# Substitutions in a minibinder against a Bdellovibrio OsmC family protein

The target is an OsmC family protein from Bdellovibrio sp.

Target sequence: MHKLPLEFSSQASATGDFEKTWPITSGSIQAICSIPTEFGGAGGGFSPEDLFLQALMNCFIGTFKVYAKASRITFSQLNIKGQLTVDQNDSKSMCMKKALLSIEVHGVDRPDRIETIVAKTLRDGFILNSVKTEIQHELIIHAAVPS

Starting binder sequence: QLSADEERLAALFANSGRGDEDIDDVIWYIFDARNREEALAYLREFEKDLGPEAYEEIEELALRLVDNDLSLEEYQRLMERIAEILEEDERRRQ

Predicted starting complex, target first:
Amino acid sequence: MHKLPLEFSSQASATGDFEKTWPITSGSIQAICSIPTEFGGAGGGFSPEDLFLQALMNCFIGTFKVYAKASRITFSQLNIKGQLTVDQNDSKSMCMKKALLSIEVHGVDRPDRIETIVAKTLRDGFILNSVKTEIQHELIIHAAVPS
Amino acid sequence: QLSADEERLAALFANSGRGDEDIDDVIWYIFDARNREEALAYLREFEKDLGPEAYEEIEELALRLVDNDLSLEEYQRLMERIAEILEEDERRRQ
């Protein structure tokens, strides 16, 4: 049993060169980040917007995998695409206003049960529920092919 | 005329009565229960199929699961414990 609070650490370090990417690190894992071209940057790395959207998407993946395993439902592949809308809120500030998660589940032994797992994942995923962003989803289910 | 909740409960019972009980289906219905009332109603349908100690332990765990105050790791651990109890109980019955 893990006691709360849990703590997570991460690092980032950037030079003053507007055109350069910069590394981020969590433990031994690294990724490259940049200012996105949408905001006049050079690109070439994950933007803060990409990382925000990926946090939502990977929260879904992790929670879905836990619930599928816990309920003994098998699947061969989970594909997820995200579309993030940056727009003004009611106070005219820019925010992460909407995220559309397009979810495909392949090779499912019980296709009739996937909607329940998806609904519980969206309800219970704590990153998904820690944002003001409106989360929308689309779902396509592909049953396992009999052999 | 049945309400939506009554129709859902009826579907749960119909599925549970479709022949031989499969441990995976019992695990699913415990997972699918939305609240304490559904969890208890479902478990009562299987009370005769379980040893009394297994039933009491599963009931306690199932109620913990629907209270929705667990971390994902804790949730997974409780579901695994339910599966272990069901598997052990099935061995005793056979």

All structures and outcomes here come from computation, and none has been measured experimentally.

1. A33S/M79F makes a far poorer predicted binder than the starting design, which is the current lead. Binder loop residue 33 only grazes target K120 as either alanine or serine, and F79 in helix 5 rests on target A70 just as the methionine does. These unchanged contacts do not explain the loss.

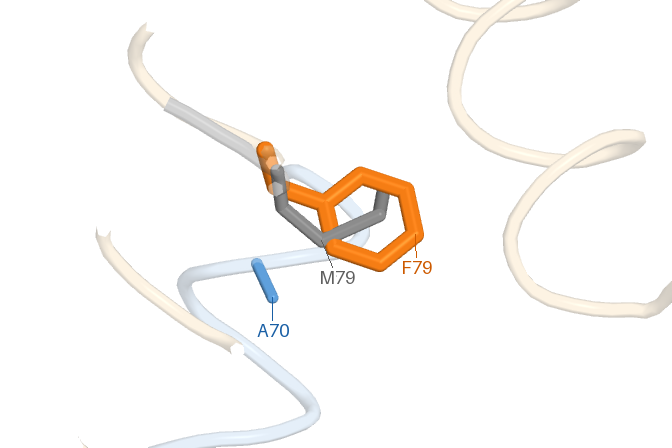
M79F beside target A70, with the old side chain gray, the new one orange and the target residue blue. Here and below, any dashes link polar atoms that lie close in one sampled model; the text goes by what most predictions agree on, which may be fewer bonds.

2. With F31H/Y75W, the modelled interface deteriorates sharply. In the current lead, binder F31 in helix 2 lies against target Y67, S71, I117 and K120, and binder Y75 in helix 5 also leans on Y67. The variant cannot be placed reliably, perhaps because a more polar ring at 31 or a larger one at 75 upsets this aromatic cluster.

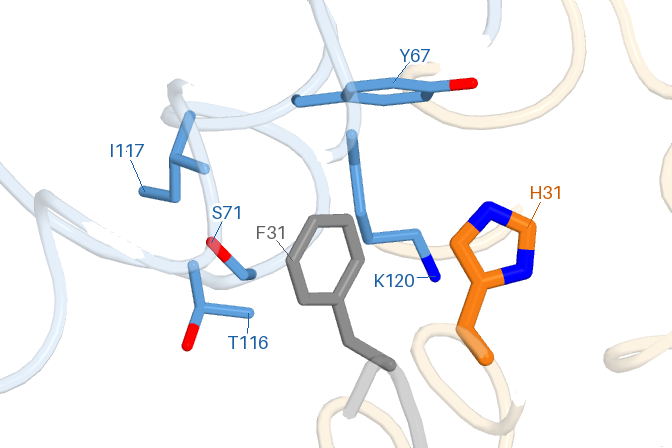
F31H overlaid on the current lead's pose, near target Y67, S71, I117 and K120.

3. F31M/N68W comes out far behind in the prediction, with no dependable binding mode. Methionine keeps binder position 31 hydrophobic but gives up the flat ring against target Y67. Tryptophan adds bulk to a binder loop where N68 only brushes target R123 and D124. Either substitution could be responsible.

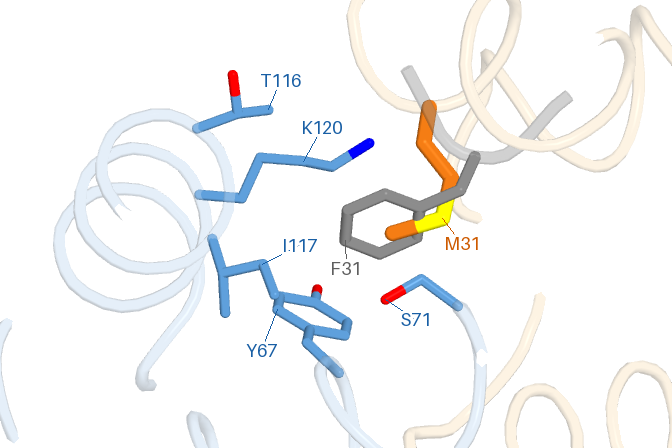
F31M superimposed on the current lead's pose, with target Y67, S71, I117 and K120.

4. W28E/L72Y is strongly disfavored by the calculation. Binder W28 spreads across target S71, I73, R113, T116 and I117, while binder L72 sits on target T63 and Y67. The variant's placement is uncertain. Glutamate could in principle pair with the arginine, but it is probably a poor replacement for an indole against the isoleucines, and tyrosine may crowd position 72.

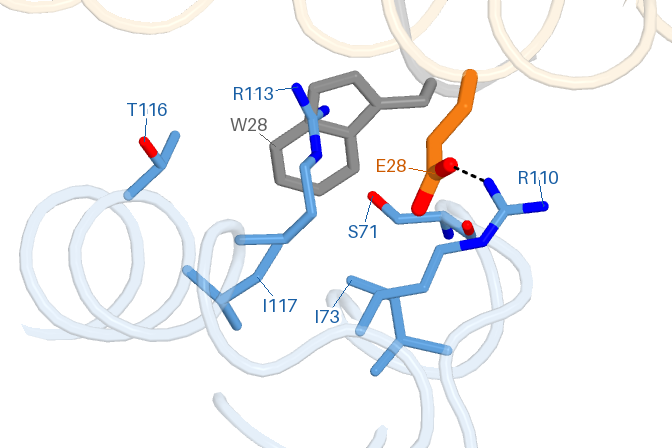
W28E among target S71, I73, R110, R113, T116 and I117.

5. D24E/F31Y gives a much poorer predicted binder. Binder D24 forms a salt bridge with target R72, and glutamate keeps that charge on a longer side chain; tyrosine merely adds a hydroxyl to the ring facing target Y67. Yet no trustworthy complex emerges, which suggests that at least one of these sites is sensitive to exact geometry.

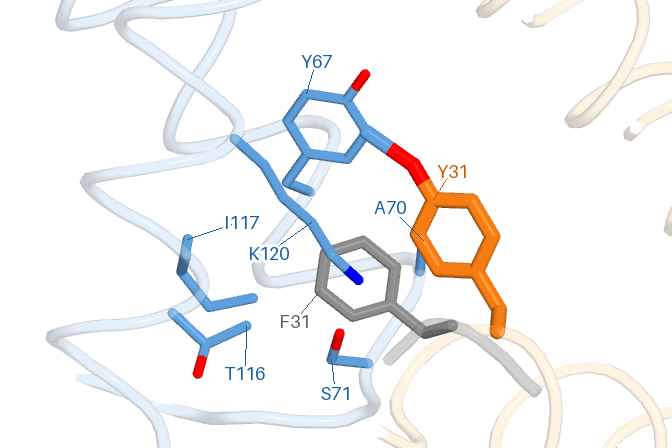
F31Y with target Y67, A70, S71, T116, I117 and K120.

6. With F46I/Y75R, the modelled interface improves, and this design becomes the current lead. Binder R75 keeps the tyrosine's packing against target Y67 and adds a salt bridge to target D124, as arginine's long stem and charged tip allow. That apparently outweighs the nearby positive charge of target R123 and the loss of contact between binder F31 and target I117. Binder position 46, in helix 3, has no consistent target contact before or after, so Y75R is the likelier cause, though the pair is not separated.

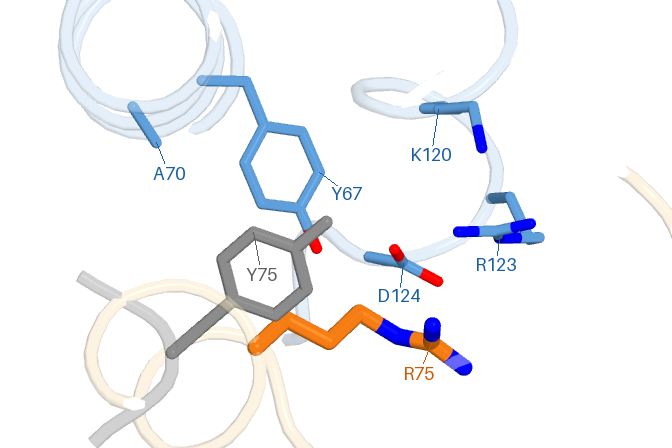
Y75R with target Y67, K120, R123 and D124.

7. Y29E/A33E falls far behind the current lead in the prediction. Binder Y29 and A33 only skim target R113 and K120, respectively. Glutamates would seem to suit those basic residues, but the variant finds no convincing orientation. Extra negative charge on an already acidic stretch of the binder may be the trouble, though the contacts offer little evidence.

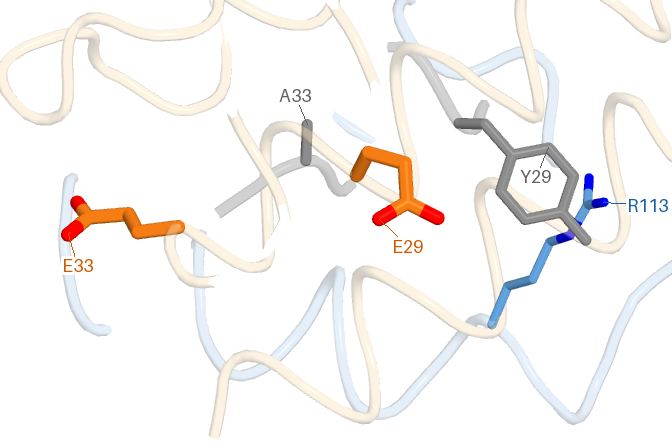
Y29E/A33E laid onto the current lead's pose, with target R113.

8. The calculation heavily disfavors W28Y/E45V. Binder E45 in helix 3 makes no lasting contact with the target, so suspicion falls on position 28, where tyrosine offers less surface than tryptophan to target I73 and I117. There is no reliable complex to inspect, however, and valine could also weaken helix 3.

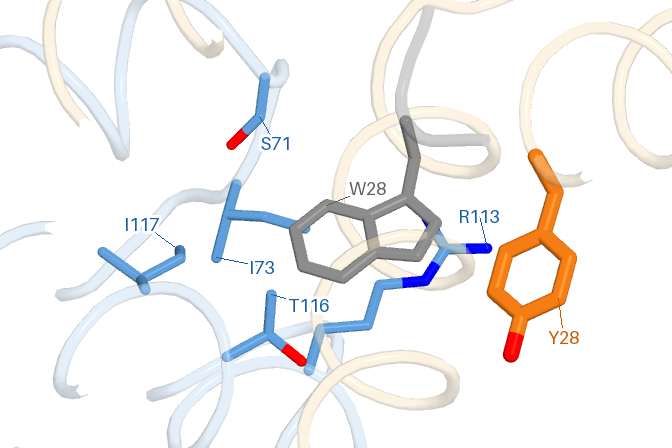
W28Y overlaid on the current lead's pose, against target S71, I73, R113, T116 and I117.

9. W28Y/L72P is a far poorer predicted binder, and its position on the target is unresolved. The pair shrinks both the ring that covers target I73 and I117 and the side chain that meets target T63 and Y67. This design alone cannot tell us which matters more.

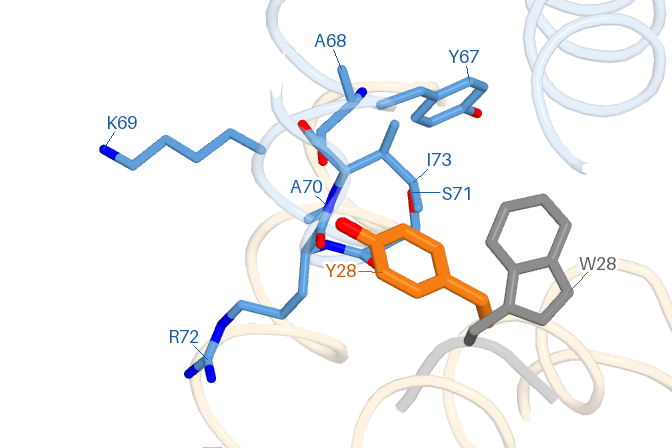
W28Y placed on the current lead's pose, alongside target residues Y67 through I73.

10. D32A/L72P comes out ahead in the prediction and becomes the current lead, retaining F46I/Y75R. Binder P72 keeps the leucine's contacts with target T63 and Y67 and also meets target D124 and F126, while binder Q76 gains packing on target A70. Position 72 lies at the start of helix 5, where proline's constrained backbone is usually well tolerated. Binder residue 32 only grazes target T116 and K120 in either form. The broader packing plausibly explains the gain, although D32A may contribute, and it points to W28Y as the liability in design 9.

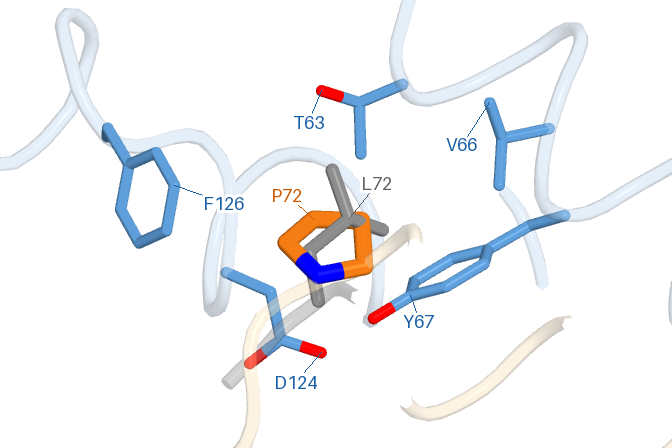
L72P with target T63, V66, Y67, D124 and F126.

11. On making W28Y/A33M, the modelled interface deteriorates severely. In the current lead, the backbone of binder A33 hydrogen-bonds to target K120. The variant cannot be docked with confidence; the smaller ring at 28 is again suspect, and methionine might also disturb the loop that makes this bond.

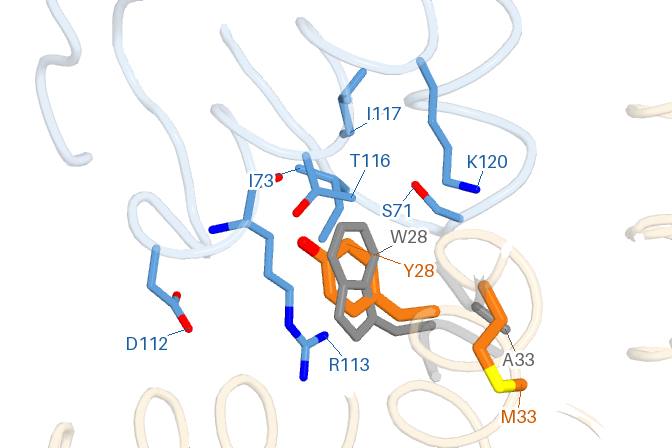
W28Y/A33M superimposed on the current lead's pose, near target I73, R113, I117 and K120.

12. W28Y/E74Q is strongly disfavored by the calculation, and the binder shifts on the target. Binder Y28 lies against target D112 and R113, giving up the tryptophan's contacts with target S71, I73, T116 and I117. Binder Q74 loses the glutamate's contact with target M1, and binder Q76 leaves target A70. This suggests that the indole holds the binder in register, although E74Q may share the blame.

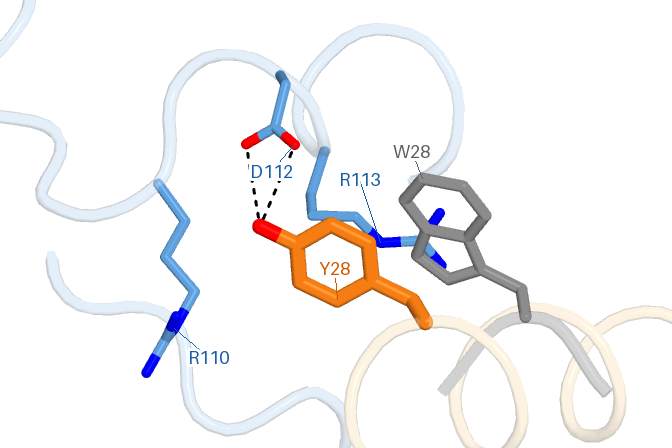
W28Y with target R110, D112 and R113, the old binder laid onto the new pose.

13. W28Y/A33F ends up far behind in the prediction, without a well-defined complex. Phenylalanine puts a large ring on the binder loop that hydrogen-bonds to target K120. Still, W28Y has now fared badly with varied partners, so lost tryptophan packing is the simplest reading.

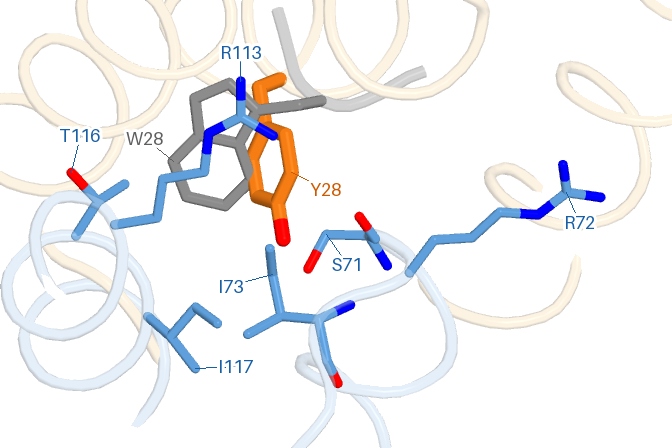
W28Y laid onto the current lead's pose, with target S71, R72, I73, R113, T116 and I117.

14. I27G/A83G yields a much poorer predicted binder. Binder I27 nestles against target S71 and R72, and binder A83 lightly touches R72. Glycines remove those side chains and tend to loosen helices, here helices 2 and 5. Either effect could explain why no credible arrangement is found.

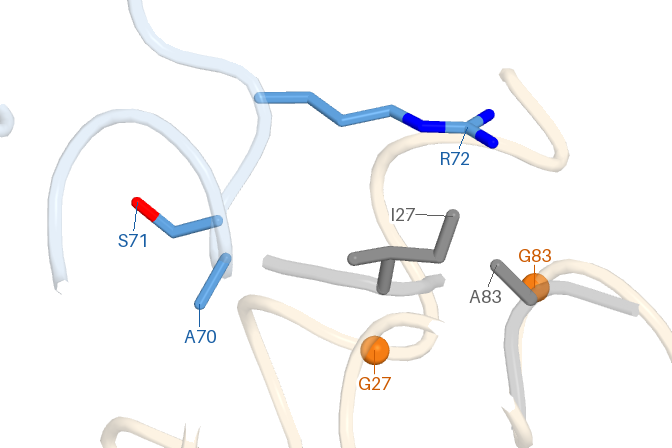
I27G/A83G overlaid on the current lead's pose, beside target A70, S71 and R72.

15. The modelled interface deteriorates greatly with D25P/S71T, leaving the binder's placement in doubt. Binder D25 forms salt bridges with target R110 and R113, which proline cannot make, and proline may also distort helix 2. Threonine adds a branch where binder loop residue S71 meets target F126, a possible further cost.

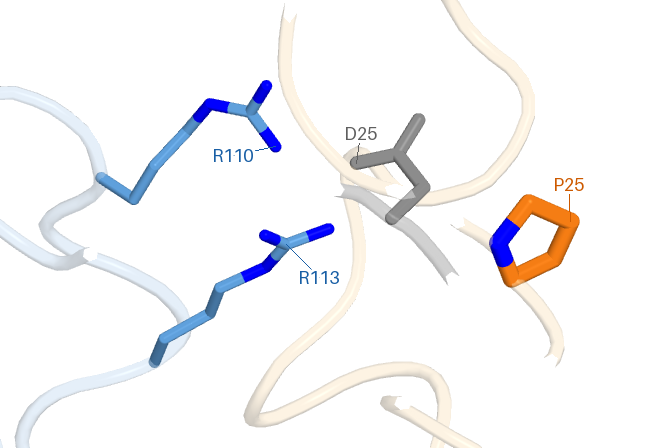
D25P placed on the current lead's pose, with target R110 and R113.

16. A33L/M79F is disfavored by a wide margin in the calculation and gives no reliable binding geometry. Leucine may disturb the binder loop beside target K120, or a rigid phenylalanine may fit target A70 less well than flexible methionine. Design 1 alters the same positions, so their effects remain entangled.

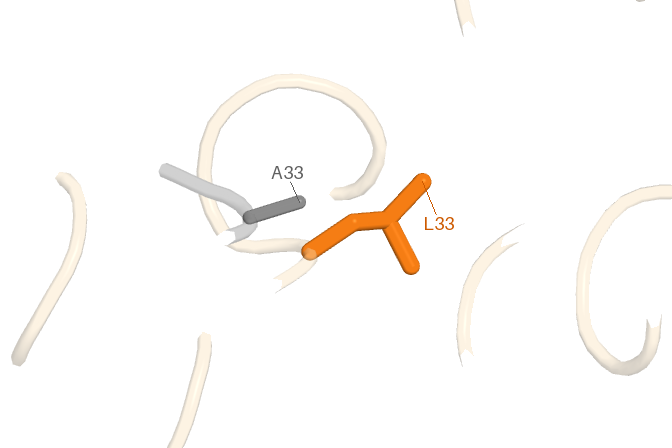
A33L superimposed on the current lead's pose, with no target residue close enough to draw.

The best design overall is design 10, which carries D32A/F46I/L72P/Y75R. It is a better predicted binder than the starting design, and its interface is modelled with confidence.

Final binder sequence: QLSADEERLAALFANSGRGDEDIDDVIWYIFAARNREEALAYLREIEKDLGPEAYEEIEELALRLVDNDLSPEERQRLMERIAEILEEDERRRQ

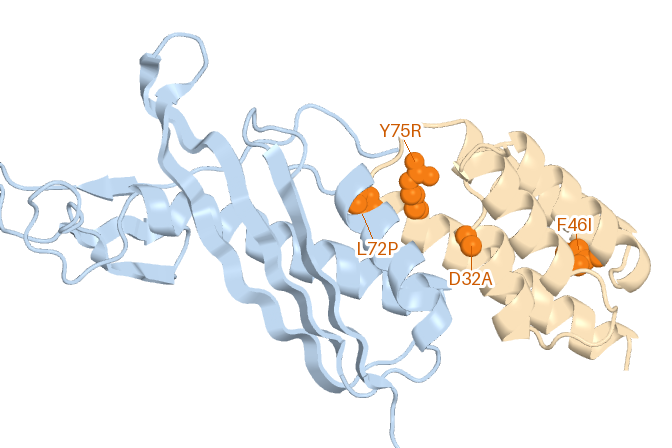
The whole final complex, with the target pale blue, the binder pale orange and the side chains that differ from the start as orange spheres.

Against this target, the predictions favor hydrophobic side chains on binder helix 2: W28 across target I73, R113, T116 and I117, F31 against target Y67 and K120, and I27 beside target S71. Acidic residues flank them, with binder D24 and E87 pairing with target R72, and binder D25 with target R110 and R113. On helix 5, they favor a compact P72 that meets target Y67 and F126, and an R75 that both packs against target Y67 and pairs with target D124. Binder Q76 and M79 cover target A70.

The disfavored designs replace binder W28 or F31, even with another aromatic, enlarge A33, put phenylalanine at 79, introduce helical glycines or remove the charge at 25. Because the substitutions come in pairs, each of these warnings is an inference, best supported for W28.